# Tuning a nanobody against a galactitol transporter subunit

A methionine sits on a helix of PTS galactitol transporter subunit IIB from Brachyspira, offering a flexible, greasy side chain for a binder to gather around. That protein is our target, and the binder is a nanobody. Every structure here is computed, and every effect on binding is a model's judgment of the interface, not a measurement.

Target: MQKIIISCGSGIATSTMAALAVKGILESLNKDITIIKCSVQEIQSHIDGAILIVSIAQVPFKTDIPVVSGVPFLTGVGKDKTIKEIENILQKL

Starting nanobody: QVQLVESGGSLVQPGGSLRLSCAASGRTSSIVLMGWFRQAPGKEREFVAAIIVSDGRINYADSAKGRFTLSRDNTKNTVYLQMNSLKPDDTAVYYCAAGLLIEDSGHPYVDDYWGQGTQVTVSS

The two are predicted to dock like this:
Amino acid sequence: MQKIIISCGSGIATSTMAALAVKGILESLNKDITIIKCSVQEIQSHIDGAILIVSIAQVPFKTDIPVVSGVPFLTGVGKDKTIKEIENILQKL
Amino acid sequence: QVQLVESGGSLVQPGGSLRLSCAASGRTSSIVLMGWFRQAPGKEREFVAAIIVSDGRINYADSAKGRFTLSRDNTKNTVYLQMNSLKPDDTAVYYCAAGLLIEDSGHPYVDDYWGQGTQVTVSS
């Protein structure tokens, strides 16, 4: 089962807001992909089937799965570029 | 680098109202998100409401919609949660949370900071 990981550092407050933004992108692309929220320390336990990581904190390991910063969804700076990057990744699937 | 101080928690009767406040101090210019979570005994901490500082957009949990109102003052350093029509199920420790933008050599990220909590008890 394909999934998108939304990750944060120390809590779930900021990942909740990023998850809402990514859900909006999925709806605009008419894609039904599961979203999993976790800390960056928990990413590896969810890694099987992950096609994209959107992270508000730095991911502390290297992976072949695309990693996109979720910070623009909270600041508004670079939001359109981030949306396009995510769309490009998801459309190649 | 940010301190969050909640106040306003109290014992109230069902149907009553409370106003919680959270004052932020320290590196407050880096705050991009402020909001409230709560934790009832034996339950996990759950989202209540939050505001995105850059555009003022507010999100509420379903349990809060229609009864709770989040607002932010003109200084952008204090948020309030007006709680009306309180029920026993609203009994919890209420935590203020802030997301701080950390810019690190072109790799910005956001860390969460939490207050100590303020107790709200709804009981007759």
């Amino acid at each position: 089962m394909q999934k998108i990981i939304i990750s944060c550092g120390s809590g779930i407050a900021t990942s909740t807001m990023a998850a809402l933004a990514v859900k909006g992108i999925l709806e605009s692309l008419n894609k039904d992909i599961t979203i999993i929220k976790c800390s960056v320390q928990e990413i590896q336990s969810h890694i099987d089937g992950a096609i994209l990581i959107v992270s508000i904190a730095q991911v502390p390991f290297k992976t072949d799965i695309p990693v996109v910063s979720g910070v623009p969804f909270l600041t508004g700076v670079g939001k359109d570029k981030t949306i396009k990057e995510i769309e490009n990744i998801l459309q190649k699937l | 680098q940010v301190q969050l101080v909640e106040s306003g928690g109290s014992l109230v009767q069902p149907g009553g109202s409370l106003r919680l406040s959270c004052a932020a101090s320290g590196r407050t210019s880096s705050i991009v998100l402020m909001g409230w979570f709560r934790q009832a005994p034996g339950k996990e901490r759950e989202f209540v409401a939050a505001i995105i500082v850059s555009d003022g957009r507010i999100n509420y949990a379903d349990s809060a919609k229609g009864r709770f109102t989040l607002s932010r003052d003109n200084t952008k350093n204090t948020v309030y949660l007006q709680m009306n029509s309180l029920k026993p199920d609203d009994t919890a420790v209420y935590y203020c949370a802030a997301g701080l933008l950390i810019e690190d050599s072109g790799h910005p990220y956001v860390d969460d900071y939490w207050g100590q909590g303020t107790q709200v008890t709804v009981s007759s």

Numbering runs sequentially along each chain, without an antibody numbering scheme. The methionine is the target's Met17, initially surrounded by the nanobody's Leu33, Phe47, Ala50, Ile52 and Asn59. The same helix begins with Ile12, Ala13 and Thr14, while the target's Leu74 and Thr75 form a second patch nearby.

Each design makes its swaps on the baseline, the best nanobody so far.

## Design 1: positions 32, 57, 109 and 112

With Val32 to Ala, Arg57 to Phe, Tyr109 to Met and Asp112 to His, predicted affinity is lower. No reliable pose emerges, so only the old contacts offer clues. In CDR3, Asp112 hydrogen-bonds to the target's Thr14 and the backbone of Ile12 and Ala13. Exposed backbone NH groups at a helix's start welcome a carboxylate, which histidine probably mimics poorly, though the other swaps may contribute.

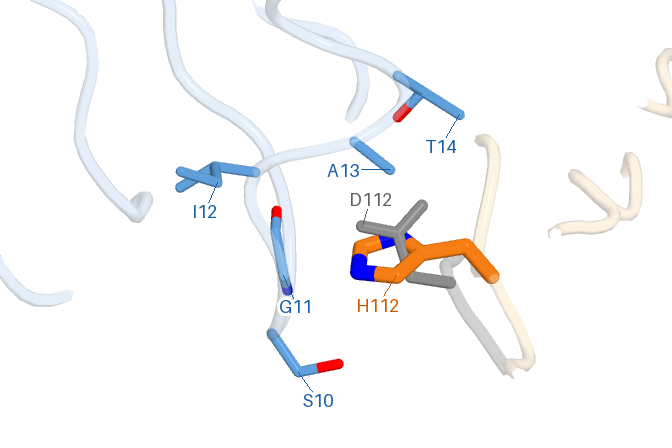
Asp112 to His by the target's Ser10 through Thr14, with old side chains gray, new ones orange and target residues blue. Throughout, dashed lines are the polar contacts of just the one model drawn; the text counts only contacts that most of the models share.

## Design 2: positions 33 and 59

Leu33 to Asn and Asn59 to Asp are together predicted to be harmless, but no improvement, so the baseline stays. In CDR1, Asn33 keeps the target's Met17, loses Thr14 and hydrogen-bonds to Leu74's backbone. In CDR2, Asp59 lets go of Met17. The new bond may offset the lost packing.

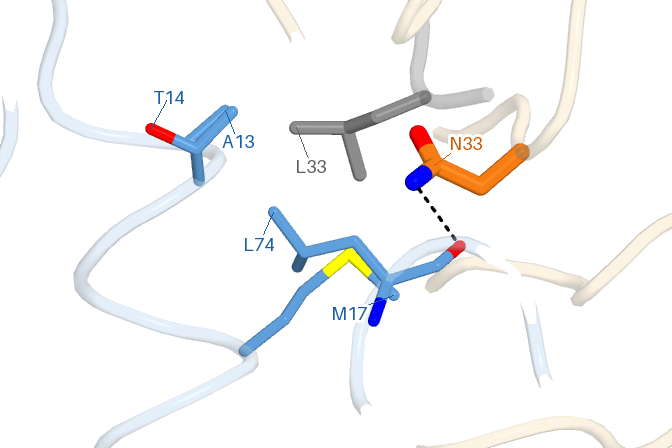
Leu33 to Asn among the target's Ala13, Thr14, Met17 and Leu74.

## Design 3: positions 110 and 112

Val110 to Phe plus Asp112 to Leu is predicted to bind far worse. The model cannot place this variant with confidence. Val110 normally nestles among the target's Thr14, Ile56, Val71 and Leu74, where a ring may be too bulky, and leucine's side chain cannot make Asp112's hydrogen bonds.

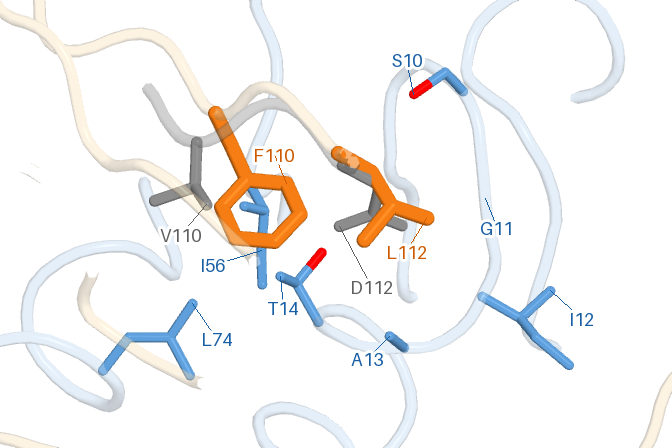
Val110 to Phe and Asp112 to Leu, laid onto the baseline pose near the target's Ser10 through Thr14, Ile56 and Leu74.

## Design 4: positions 32, 54, 99 and 108

Combining Val32 to Leu, Ser54 to Thr, Gly99 to Ser and Pro108 to Gln underperforms in silico. Its pose is uncertain. CDR1's Val32 rests on the target's Leu74 in the baseline, while the other three only graze the target. Replacing glycine and proline could reshape CDR3, but the contacts cannot confirm that.

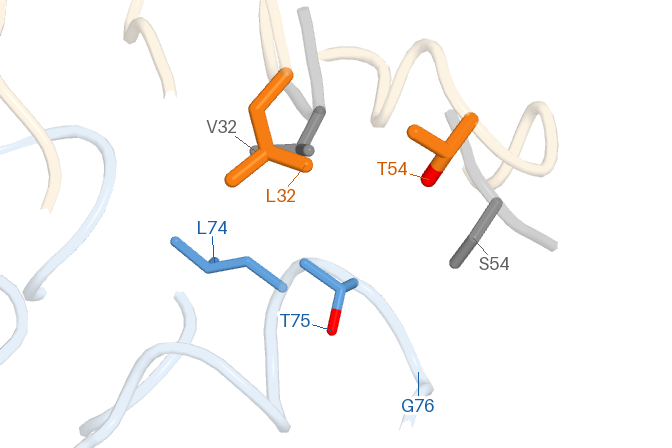
Val32 to Leu and Ser54 to Thr near the target's Leu74, Thr75 and Gly76.

## Design 5: positions 32 and 99

Val32 to Thr with Gly99 to Ser is predicted to be harmful. Again, no dependable pose appears. Threonine puts a hydroxyl where valine meets the target's greasy Leu74, a plausible cost. Yet both this design and the previous one replace Gly99, so either position could be responsible.

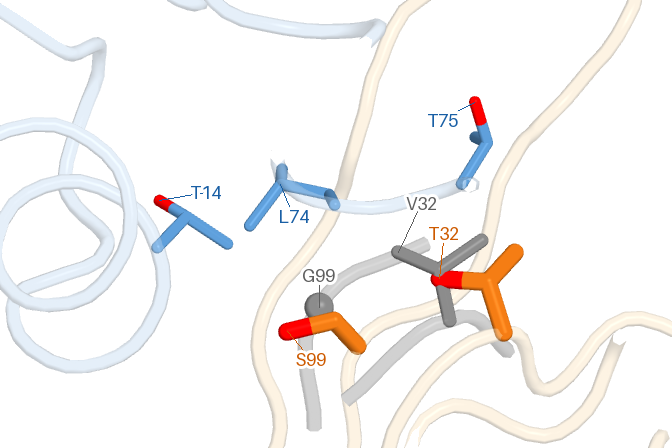
Val32 to Thr and Gly99 to Ser with the target's Thr14, Leu74 and Thr75.

## Design 6: positions 33, 57, 109 and 110

After Leu33 to Phe, Arg57 to His, Tyr109 to Arg and Val110 to Leu, predicted affinity is much higher. All four swaps enter the baseline.

Phe33 adds the target's Ala13 to leucine's contacts with Thr14 and Met17, suggesting that a broad ring suits this helix face. In CDR2, His57 has no steady contact but removes a positive charge from beside the target's Lys79. Arg109 stays clear of a surface that tyrosine only brushed. Leu110 keeps the target's Thr14, Ile56 and Leu74, but loses Val71 and a backbone hydrogen bond to Ile56. Broader packing and less repulsion are plausible explanations, though neither is tested alone.

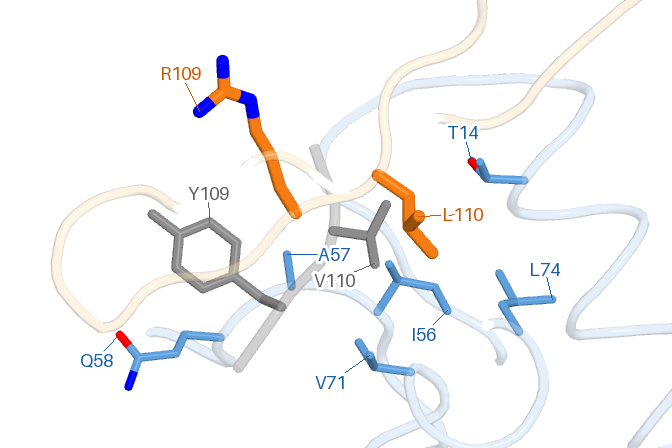
Val110 to Leu and Tyr109 to Arg near the target's Thr14, Ile56, Ala57, Gln58, Val71 and Leu74.

## Design 7: positions 50, 52, 54 and 107

A design carrying Ala50 to Val, Ile52 to Arg, Ser54 to His and His107 to Leu is predicted to bind worse. In CDR2, Arg52 leaves the target's Met17 and hydrogen-bonds to Phe73's backbone, but brings positive charge near Lys79. His54 trades a hydrogen bond to the target's Thr75 backbone for packing on Val77. Repulsion and the lost bond may outweigh the gains. Val50 still touches Met17, and position 107 has no steady contact either way.

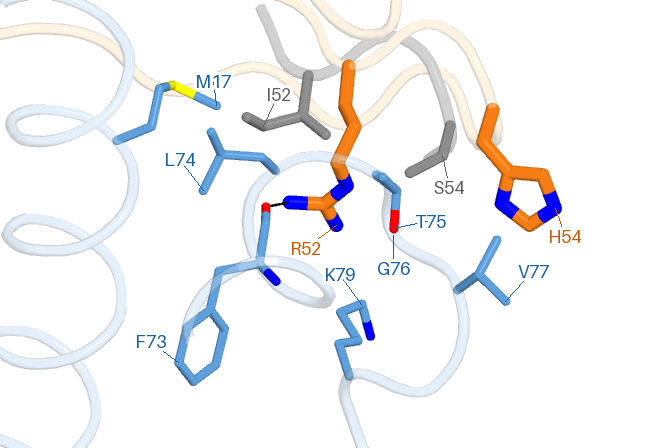
Ile52 to Arg and Ser54 to His around the target's Met17, Phe73 through Val77, and Lys79.

## Design 8: positions 52, 54, 110 and 112

Ile52 to Trp, Ser54 to Asn, Leu110 to Ala and Asp112 to Asn lower predicted affinity sharply. Asn54 preserves its bond to the target's Thr75, but Trp52 loses Leu74, and little Ala110 reaches neither Leu74 nor Ile56. Asn112 gives up the negative charge and the bond to the target's Ile12. Both the greasy patch and the helix tip appear less well held.

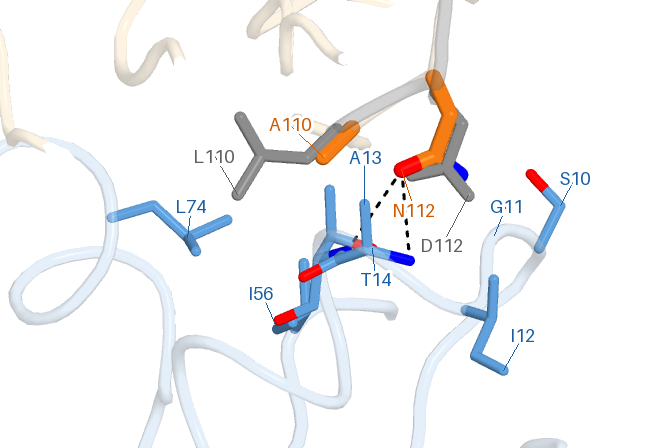
Asp112 to Asn and Leu110 to Ala beside the target's Ser10 through Thr14, Ile56 and Leu74.

## Design 9: positions 33 and 59

Phe33 to Leu with Asn59 to Val underperforms the baseline in silico. Leu33 keeps the ring's partners and adds the target's Leu74, while Val59 only skims Leu20, which asparagine packed against. With other contacts gained too, the pattern does not readily explain the drop.

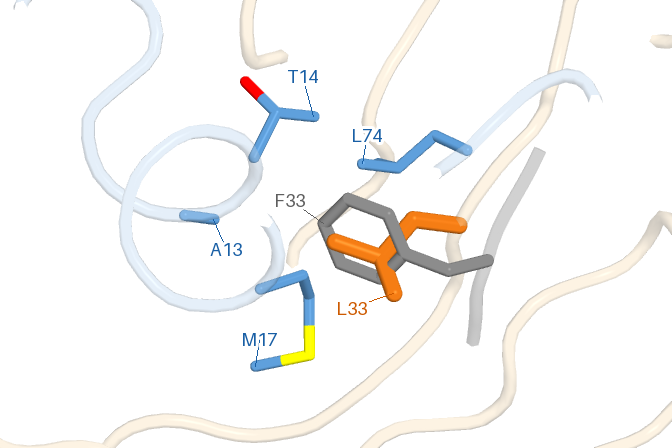
Phe33 to Leu among the target's Ala13, Thr14, Met17 and Leu74.

## Design 10: positions 55, 101, 111 and 112

Asp55 to Leu, Leu101 to Phe, Asp111 to Leu and Asp112 to Tyr are collectively predicted to be very harmful. No convincing pose remains. Positions 101 and 111 are marginal contacts in the baseline, but CDR2's Asp55 forms a salt bridge with the target's Lys79, and Asp112 caps the helix. Losing those two carboxylates is the likeliest cause.

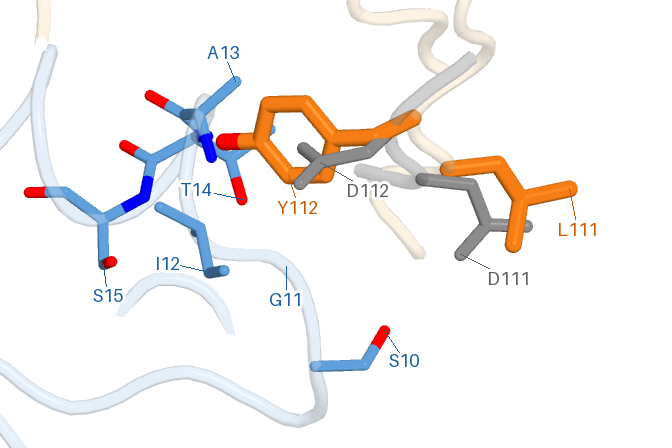
Asp112 to Tyr and Asp111 to Leu, laid onto the baseline pose by the target's Ser10 through Ser15.

## Design 11: positions 33, 52, 110 and 111

With Phe33 to Val, Ile52 to Leu, Leu110 to Val and Asp111 to Thr, the nanobody is predicted to bind much worse. Val33 loses the target's Thr14. Leu52 and Val110 both lose its Leu74, although Val110 gains a backbone hydrogen bond to Ser10, which Thr111 just brushes. Framework contacts also thin out, suggesting a generally looser fit.

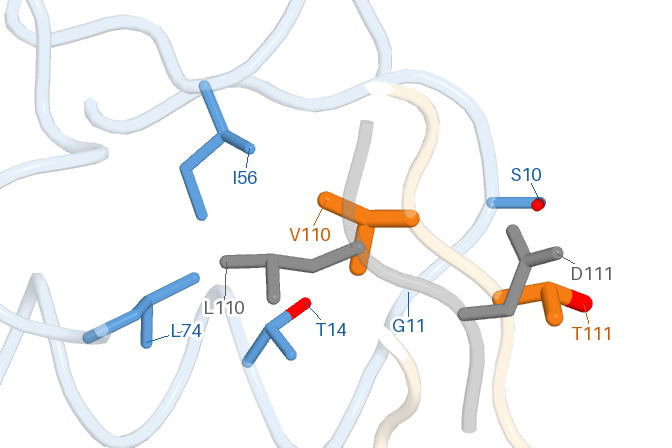
Leu110 to Val and Asp111 to Thr near the target's Ser10, Gly11, Thr14, Ile56 and Leu74.

## Design 12: positions 50 and 111

Predicted affinity is lower for Ala50 to Phe plus Asp111 to Tyr. Phe50 finds no partner beyond the target's Met17, Tyr111 makes no lasting contact, and Val32 slips off the target's Leu74. That slip also accompanied Val50, hinting that extra bulk here shifts the nanobody.

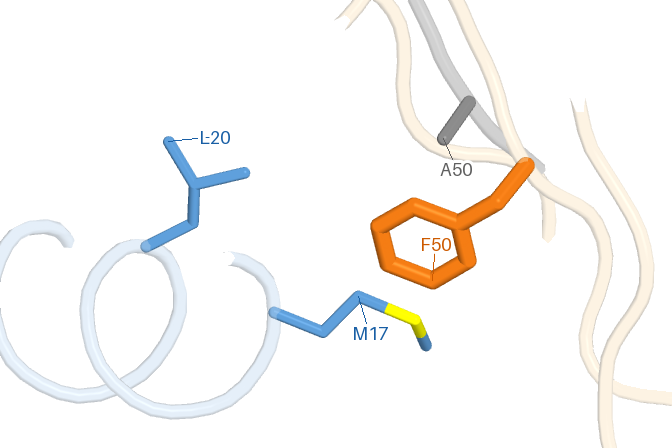
Ala50 to Phe beside the target's Met17 and Leu20.

## Design 13: positions 33 and 55

Pairing Phe33 to Leu with Asp55 to Phe is predicted to be harmful. Leu33 touches the same residues as the ring. Phe55 lies against the target's Thr75, Gly76 and Lys79 but cannot form the salt bridge. That looks like a poor exchange, although the smaller residue at 33 may also matter.

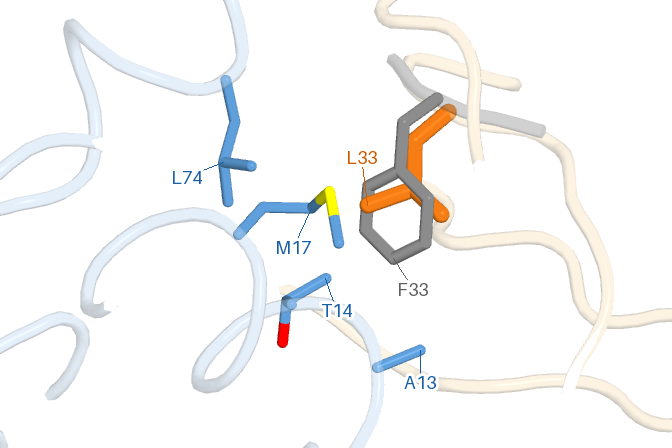
Phe33 to Leu against the target's Ala13, Thr14, Met17 and Leu74.

## Design 14: positions 33 and 110

Phe33 to Val and Leu110 to Val together underperform in silico. Val110 keeps leucine's partners and adds the target's Val71. Val33, however, loses the target's Ala13 and Thr14, and framework Phe37 loses Thr16. Valine seems too short to cover the helix from position 33.

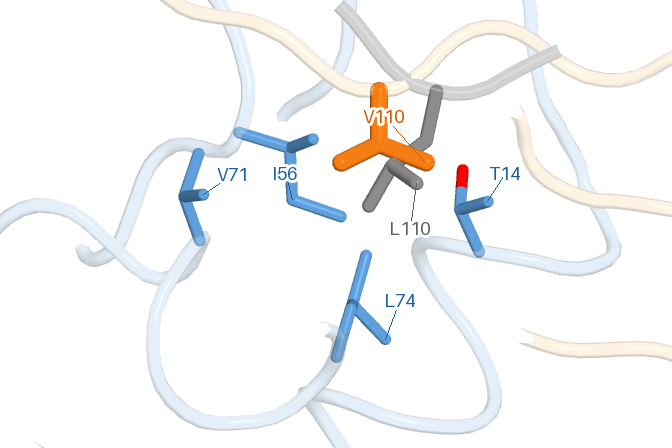
Leu110 to Val among the target's Thr14, Ile56, Val71 and Leu74.

## Design 15: positions 110 and 111

Leu110 to Val and Asp111 to Glu give a design predicted to bind better, and both join the baseline. Val110 holds the target's Thr14 and Leu74 but loses Ile56. Glu111, like aspartate, only grazes Thr14, while the nanobody's Leu101 settles onto the target's Thr75. These shifts do not clearly explain the gain, but they show that valine can serve at 110 with Phe33 present.

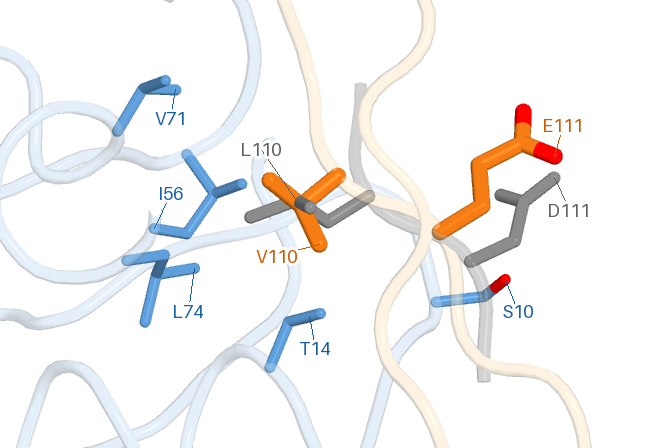
Leu110 to Val and Asp111 to Glu near the target's Ser10, Thr14, Ile56, Val71 and Leu74.

## Design 16: positions 57 and 103

His57 to Ile with Glu103 to Lys leaves predicted affinity essentially unchanged, and neither is kept. Ile57 merely brushes the target's Lys79, and CDR3's position 103 has no steady contact with either charge. Both seem peripheral.

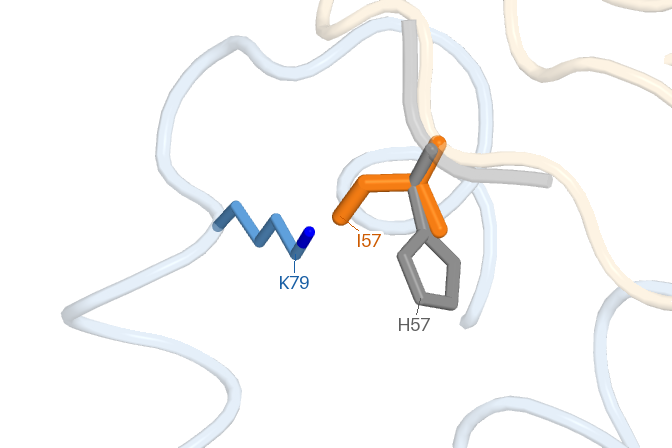
His57 to Ile near the target's Lys79.

## What this target wants

Design 15 is the best overall, carrying Leu33 to Phe, Arg57 to His, Tyr109 to Arg and Asp111 to Glu relative to the start. It is predicted to bind far better than that nanobody, with moderate confidence in the modelled interface.

Final nanobody: QVQLVESGGSLVQPGGSLRLSCAASGRTSSIVFMGWFRQAPGKEREFVAAIIVSDGHINYADSAKGRFTLSRDNTKNTVYLQMNSLKPDDTAVYYCAAGLLIEDSGHPRVEDYWGQGTQVTVSS

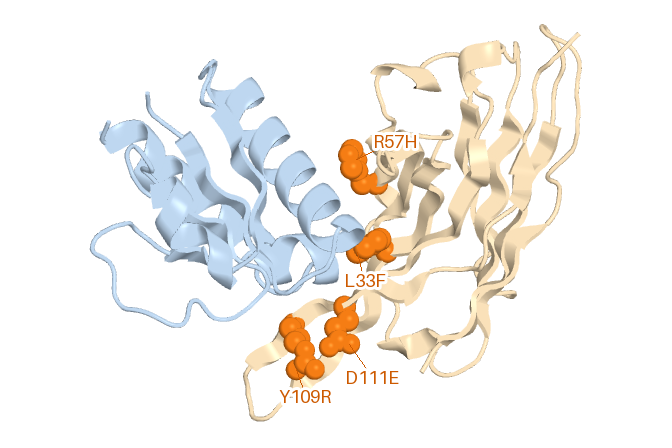
The final complex, with the target pale blue, the nanobody pale orange and side chains that differ from the start as orange spheres.

Since swaps always came in groups, individual preferences remain inferences. The predictions favor aspartate at nanobody position 112, capping the target's helix at Ile12 through Thr14; every design replacing it fares worse. They favor phenylalanine at 33 across that helix, with small Ala50 and aliphatic Ile52 against the target's Met17. Framework Phe37, Phe47 and Trp114 add further cover along the helix.

On the second patch, the predictions favor Val32 and a valine or leucine at 110 against the target's Leu74, Ser54 bonding to its Thr75 backbone, and Asp55 pairing with its Lys79. They argue against positive charge beside that lysine, extra bulk at 50, very small or aromatic residues at 110, and trading either of those two aspartates for a greasy side chain.